Scientist: The target is a type II toxin-antitoxin system RelE/ParE family toxin from Photorhabdus.
Target sequence: MSSVIVTPAATRDINRLIDFLYQRDTVAAKSALSIISKHIQALESNVLSGRPTEIYPLFELIIPFGGTGYILLYRELPGSNTRYILAIRHQREINYKH
Starting binder, the first template: MSLKEETRQIIKILLPKYAEEYLKLFDIVADSPPKKSLEAQLEAVKELKKIEPGSPGNINFLKILRVYVFSTGNKYRIEGWKKVEKLL

Predicted structure:
């Protein structure tokens, strides 16, 4: 019925995000993996929905983590039961790194 | 929820393509006795190459497996992984 697809691009984003934490703090890496997966599961079960972006049919979901968090970009077409996870970025990467 | 079950959920959600294959490999490691963990880890890495060599999914699985191993706090499992890591 409802489902989520994690695209190869989103999988690469997760690799990059975990790689950053993995080198610094394994406990933080585990916590980040957990919170990201819980939010994706909530999207799958319709417990959460993101907010529309300027570009239809793209939506953004904020994933709080520590003092910042992650922003998850997904696509959902009307009448579709599937949300496609397109990207996951650290919020600081968007706000301060150019 | 146990560390094993939490990690299985992470794999299911983050690595849905080939999730059943990844879970089988994870269970080899998670279900092994600590003193046999090196052997289990080597077997899992060997079999991983059969799924999608070099893929983002396989790379992510290895990182998730490391996080699991270190999260156990078990010296045999961790020492095993340090040896496996040198072969990657």
């Amino acid at each position: 019925m409802s489902s989520v697809i994690v695209t190869p691009a989103a999988t690469r984003d997760i690799n990059r995000l975990i790689d950053f934490l993995y080198q610094r703090d394994t406990v933080a890496a585990k916590s980040a993996l957990s919170i990201i997966s819980k939010h994706i599961q909530a999207l799958e079960s319709n417990v959460l929905s993101g907010r529309p972006t300027e570009i239809y049919p793209l939506f953004e979901l904020i994933i709080p983590f520590g003092g910042t968090g992650y922003i998850l970009l997904y696509r959902e077409l009307p009448g579709s039961n599937t949300r496609y996870i397109l990207a996951i970025r650290h919020q600081r990467e968007i706000n301060y790194k150019h | 929820m146990s560390l094993k079950e939490e990690t299985r959920q992470i794999i299911k959600i983050l690595l849905p393509k080939y999730a059943e294959e990844y879970l089988k490999l994870f269970d080899i490691v998670a279900d092994s006795p600590p003193k046999k963990s090196l052997e289990a880890q080597l077997e899992a890495v060997k079999e991983l190459k059969k799924i999608e060599p070099g893929s983002p999914g396989n790379i992510n699985f290895l990182k998730i497996l490391r996080v699991y191993v270190f999260s156990t706090g078990n010296k045999y499992r961790i020492e095993g992984w340090k040896k496996v890591e040198k072969l990657l």
Nothing here has been tested in an assay: the structures and the effects on binding are all a model's predictions. The first mutation is L14F, in helix 1 of the binder. What does it do?

Colleague: The modelled interface deteriorates, so the template keeps L14. There, L14 packs on I14 and S37 of the target. F14 is still greasy, but the model finds no placement for it that can be trusted. The likely reason is size: an aromatic ring is bulkier than leucine, and this spot may not have room for it.

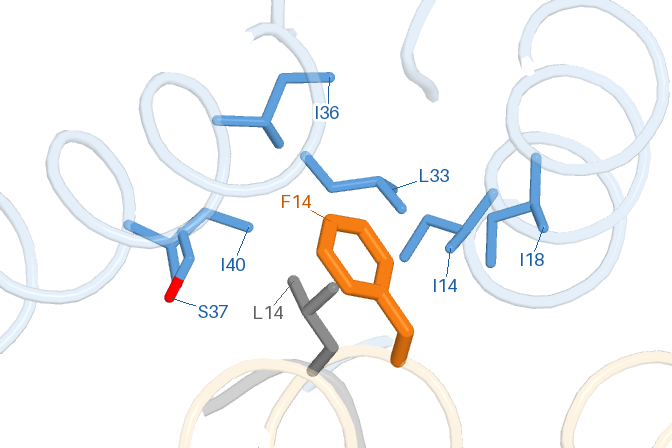
Close-up of L14F, with the old side chain in gray, the new one in orange and target residues I14, I18, L33, I36, S37 and I40 in blue. Dashes in these pictures mark polar contacts in a single prediction; a bond that most other predictions lack is treated as absent in the text.

Scientist: One turn earlier in the same helix, what happens with I13Y?

Colleague: The modelled interface improves, and Y13 joins the template. Both I13 and Y13 pack on S37, I40 and Q41 of the target, so the neighbours don't change. What changes is the side chain: tyrosine is larger and carries a hydroxyl, which probably suits a patch that mixes greasy and polar residues. Contacts elsewhere shift too. Binder E6 now packs on target K30 and S34, and L14 reaches L33, while I64 and V67 lose their packing on L33 and R66 loses its hydrogen bond to Y22.

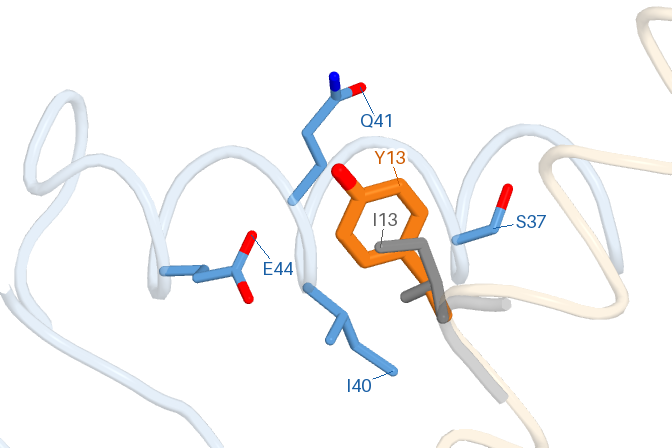
Close-up of I13Y, showing target residues S37, I40, Q41 and E44.

Scientist: Next is E6Q, also in helix 1. It keeps nearly the same size but removes the negative charge.

Colleague: This mutant's modelled interface deteriorates sharply, and E6 stays. In the template, E6 forms a salt bridge with target K30, hydrogen-bonds to S34 and packs on both. Q6 has no dependable position in the model. Glutamine can still hydrogen-bond, but it can't pair its charge with a lysine, and that loss is the probable cause.

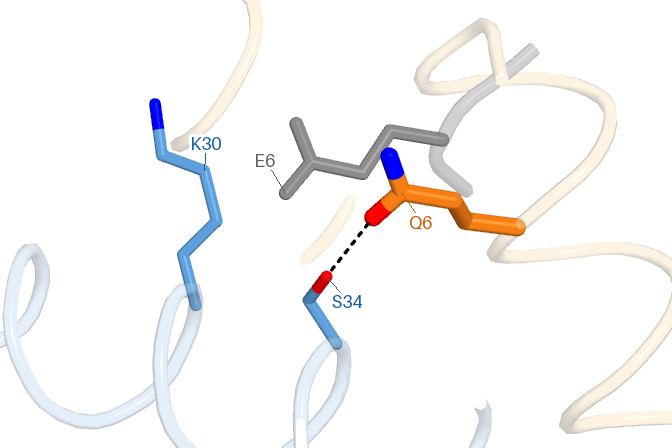
Close-up of E6Q, with target residues K30 and S34.

Scientist: Back to position 14, this time with a polar ring: L14H.

Colleague: A large loss: the modelled interface deteriorates far beyond the template's, which keeps L14. With Y13 in place, L14 packs on I14, L33, I36 and S37 of the target, a mostly greasy group. H14 isn't placed with any certainty. Histidine is much more polar than leucine, so it is presumably a poor match for those neighbours.

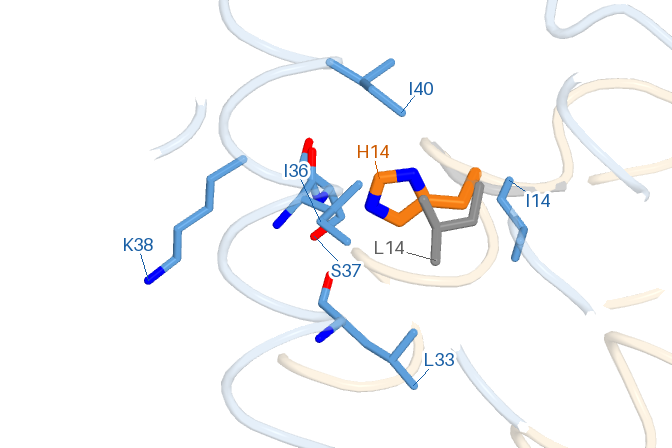
Close-up of L14H laid onto the earlier design's pose, with target residues I14, L33, I36, S37, K38 and I40.

Scientist: Moving to helix 4, what about V67W?

Colleague: The modelled interface deteriorates badly, and V67 is retained. V67 packs on target Y22 and K30 in the template. The model can't say with confidence where W67 goes. Tryptophan is far larger than valine, so crowding is a reasonable inference.

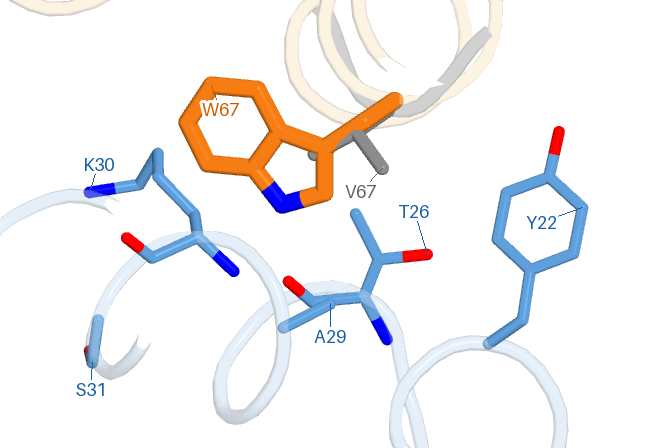
Close-up of V67W laid onto the earlier design's pose, with target residues Y22, T26, A29, K30 and S31.

Scientist: And E6L, which swaps the charged side chain for a greasy one?

Colleague: Again the modelled interface deteriorates by a wide margin, so E6 remains. The template's salt bridge to target K30 and hydrogen bond to S34 are both beyond leucine's chemistry, and L6 has no trustworthy pose. As with Q6, the missing negative charge beside a lysine is the likeliest explanation.

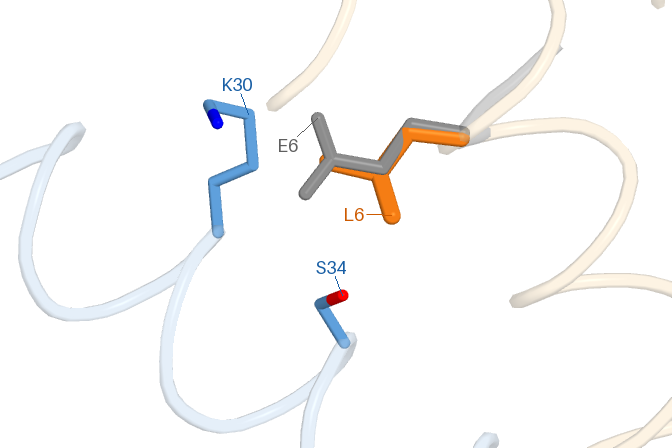
Close-up of E6L, laid onto the earlier design's pose, with target residues K30 and S34.

Scientist: L3I is a subtle one, near the start of helix 1. The two side chains have the same atoms in a different arrangement.

Colleague: Even so, the modelled interface deteriorates, though less severely than with E6L. The template keeps L3, which packs on target K30. I3 can't be positioned reliably. Greasiness and size hardly differ, so the change in shape may matter, but the contacts alone don't settle it.

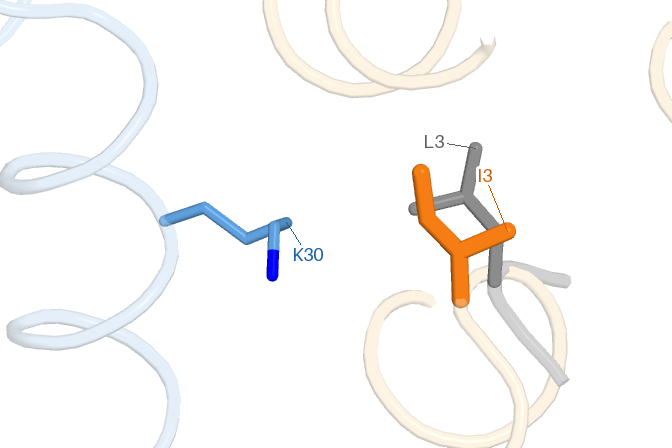
Close-up of L3I, with target residue K30.

Scientist: In helix 4, how does R66Q fare?

Colleague: Poorly: the modelled interface deteriorates strongly, and R66 stays in the template. R66 packs on target Y22. Glutamine is shorter and uncharged, and the model gives Q66 no clear position. Arginine's long side chain can lie against an aromatic ring, so the loss of reach or charge probably hurts here.

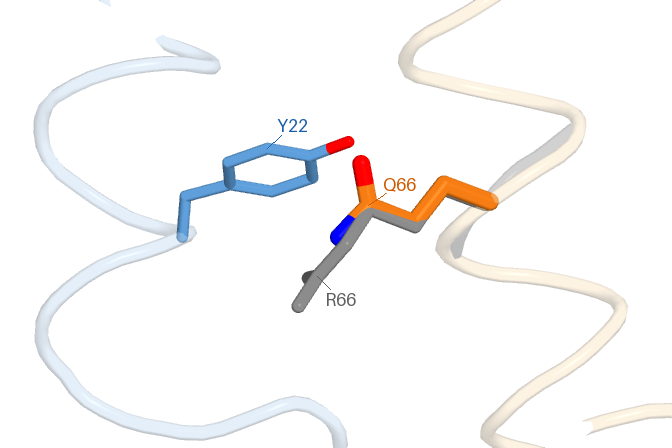
Close-up of R66Q laid onto the earlier design's pose, with target residue Y22.

Scientist: Position 3 again, now with an aromatic: L3F.

Colleague: The modelled interface deteriorates heavily, and the template holds on to L3. L3 packs on target K30, while F3 has no pose to rely on. The ring is bulkier than leucine, which may be too much for this place.

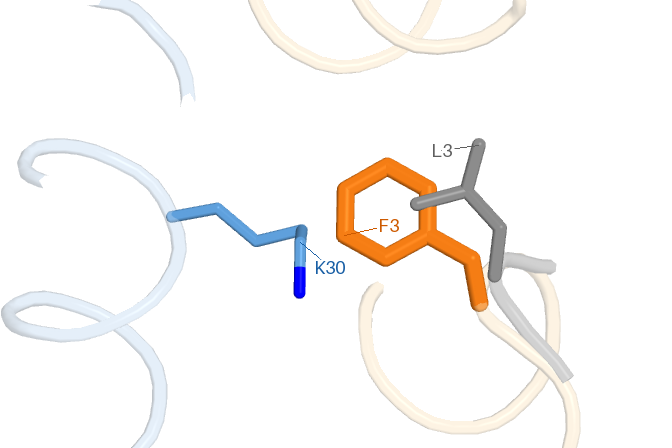
Close-up of L3F laid onto the earlier design's pose, with target residue K30.

Scientist: A19G is in helix 2. It removes a methyl group and leaves no side chain at all.

Colleague: Here the modelled interface improves greatly, and G19 enters the template. The contacts don't explain it: neither A19 nor G19 has a steady contact with the target. Any effect would have to be indirect, perhaps through the binder's own fold, but nothing in the model's contacts shows how. Glycine usually makes a helix less stable, so this result shouldn't be read as a general rule.

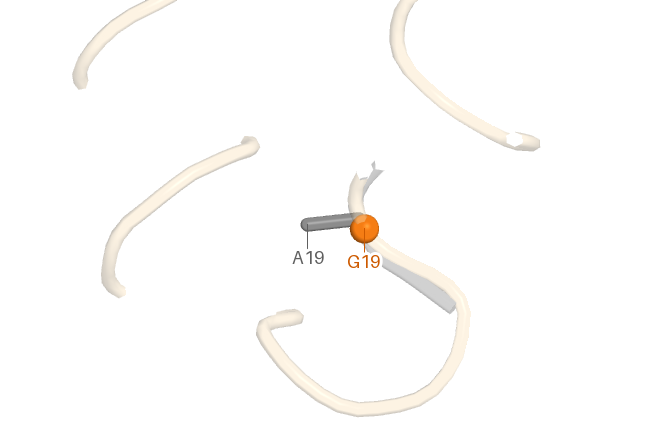
Close-up of A19G, with no target residue near enough to be drawn.

Scientist: Next, Q9F in helix 1, which puts a large greasy ring in place of a polar side chain.

Colleague: The modelled interface deteriorates markedly, so Q9 is kept. Q9 makes only marginal contact with target S37 and Q41. F9 packs on both and on K38 as well, so this mutant gains contact and still does far worse. A large greasy group among polar and charged residues is perhaps a poor match. It's a useful warning that more contact isn't always better.

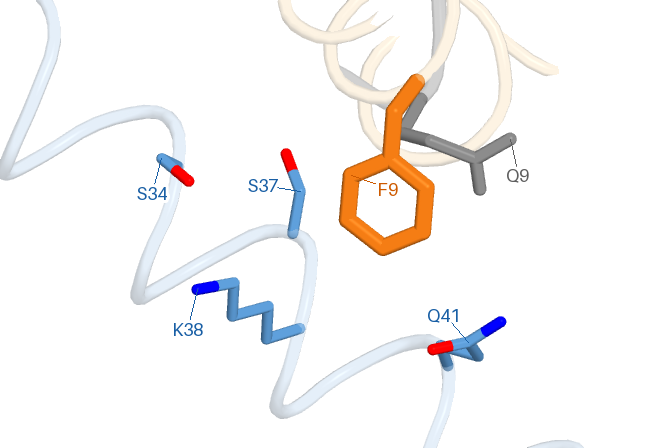
Close-up of Q9F, with target residues S34, S37, K38 and Q41.

Scientist: What about V67Y, an aromatic with a hydroxyl?

Colleague: The hydroxyl doesn't rescue it: the modelled interface deteriorates severely and V67 stays. The template's valine packs on target Y22 and K30, whereas Y67 can't be placed with confidence. Tyrosine, like tryptophan, is much bigger than valine, which again points to limited space.

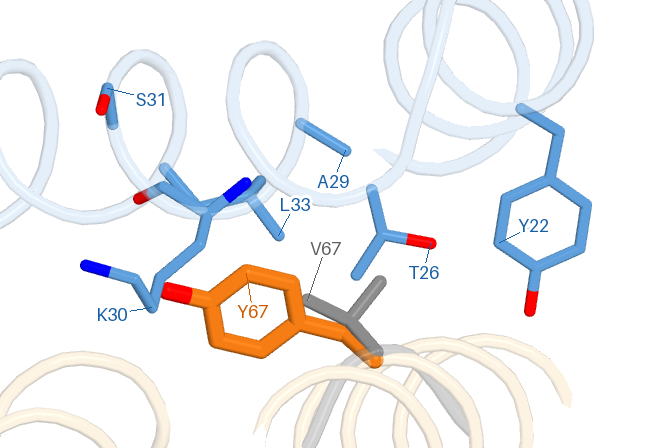
Close-up of V67Y laid onto the earlier design's pose, with target residues Y22, T26, A29, K30, S31 and L33.

Scientist: Y13F removes only the hydroxyl from the tyrosine in the template. Does that matter?

Colleague: Very much, according to the model. The modelled interface deteriorates by a large step, and Y13 stays. In the present template, Y13 packs on target S37, I40 and Q41 and also hydrogen-bonds to E44. F13 keeps all of that packing but loses the hydrogen bond. Since the ring is unchanged, the hydroxyl's bond to E44 is the natural candidate for what is missing.

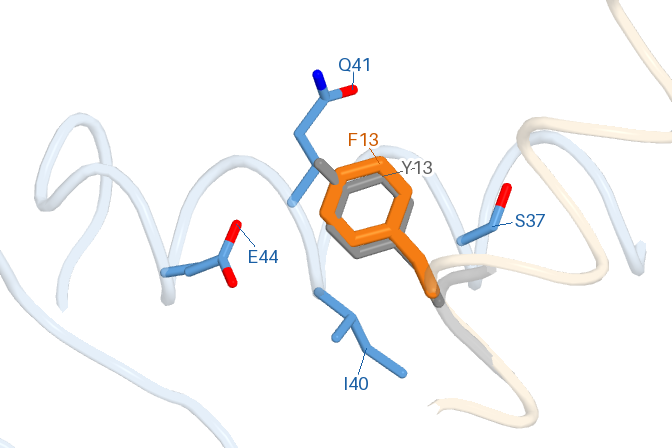
Close-up of Y13F, with target residues S37, I40, Q41 and E44.

Scientist: Then Y13T keeps a hydroxyl but gives up the ring.

Colleague: That mutant also falls far short, as the modelled interface deteriorates and the template retains Y13. T13 still packs on target S37, I40 and Q41, and it hydrogen-bonds to S37 and Q41, but the bond to E44 is gone. Threonine is much smaller, so it probably can't replace what tyrosine does. Elsewhere, binder E6 loses its packing on K30 and S34, and L14 its packing on L33. I64 and V67 gain packing on L33, and R66 gains a hydrogen bond to the backbone of Y22.

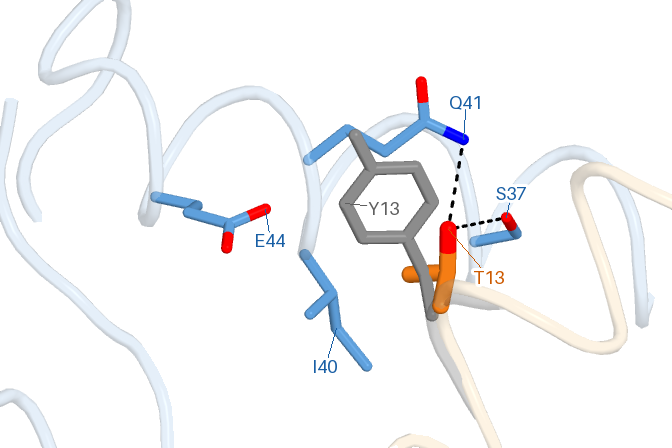
Close-up of Y13T, with target residues S37, I40, Q41 and E44.

Scientist: In helix 4, N60Q lengthens the side chain but keeps its amide. What does the model say?

Colleague: The modelled interface deteriorates substantially, leaving N60 in the template. N60's side chain hydrogen-bonds to target N15 and to the backbone of T11, and it packs on N15 and I18. Q60 has the same chemical group, yet its position is uncertain. The extra length probably upsets a close fit.

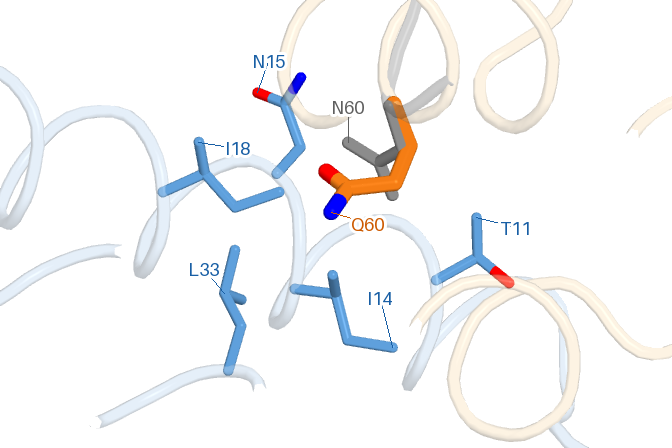
Close-up of N60Q laid onto the earlier design's pose, with target residues T11, I14, N15, I18 and L33.

Scientist: And N60L, which drops the amide altogether?

Colleague: The modelled interface improves, and L60 becomes part of the template. The side-chain hydrogen bonds to target N15 and the T11 backbone disappear. In exchange, L60 packs on T11, I14 and N15, and its backbone hydrogen-bonds to N15. Greasy contact with I14 may repay the lost polar bonds. Nearby, P56 gains a backbone hydrogen bond to N15, K63 packs on N15, and I64 packs on L33. E6 loses its packing on K30 and S34 and its hydrogen bond to S34.

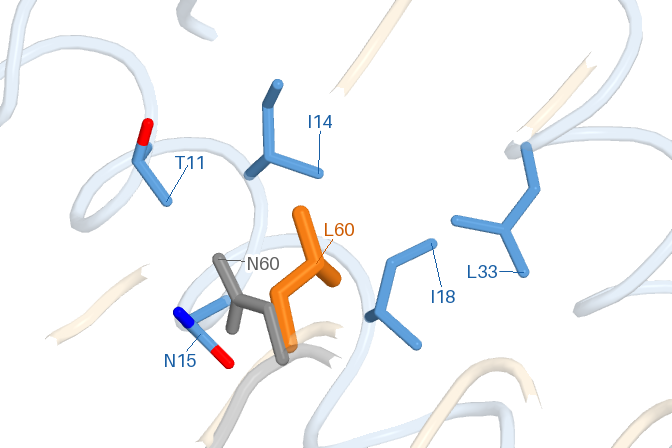
Close-up of N60L, with target residues T11, I14, N15, I18 and L33.

Scientist: Position 9 once more: Q9M, greasy but flexible and without a ring.

Colleague: The modelled interface holds level with the template, and Q9 is kept. Q9 and M9 both just graze target S37 and Q41. With so little contact either way, a small effect is unsurprising.

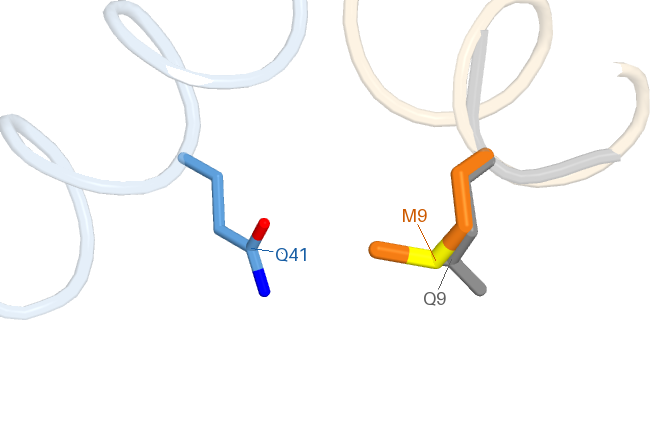
Close-up of Q9M, with target residue Q41.

Scientist: Which design is the overall best, then?

Colleague: The template as it now stands, with I13Y, A19G and N60L. Its modelled interface is far better than the starting design's, and the model is confident in the pose.
Final binder: MSLKEETRQIIKYLLPKYGEEYLKLFDIVADSPPKKSLEAQLEAVKELKKIEPGSPGNILFLKILRVYVFSTGNKYRIEGWKKVEKLL

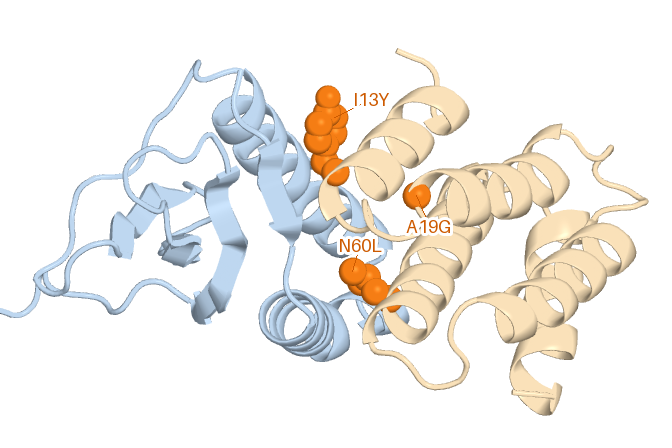
The whole final complex, with the target in pale blue, the binder in pale orange and the side chains that differ from the start as orange spheres.

Scientist: What does this target seem to want from a binder?

Colleague: The predictions favor two helices, 1 and 4, laid against the target's helical surface. In helix 1, position 13 does best with tyrosine: isoleucine, phenylalanine and threonine all do worse, so both ring and hydroxyl seem to count, with target E44 as the likely polar partner. Position 14 favors leucine among greasy target residues, over a bulkier ring or a polar one. Position 3 favors leucine against K30. Position 6 favors a negative charge, which pairs with K30.

In helix 4, position 60 favors leucine beside T11, I14 and N15. Asparagine is workable there, but glutamine is predicted to be much worse. Position 66 favors arginine over glutamine against Y22, and position 67 favors a small greasy valine over large aromatics. K63, which forms a salt bridge with target D19, and I10, P16, P56, I64 and F70 also make contacts in the final model, but no mutation tests them.

Things to avoid, on these predictions, are removing the charge at position 6, forcing rings into positions 3, 14 and 67, and adding a bulky ring at position 9 just to gain contact. The benefit of G19 is large but unexplained, so it's a result to keep for this binder and not a lesson about the target. Whether any of these designs really binds is still unknown.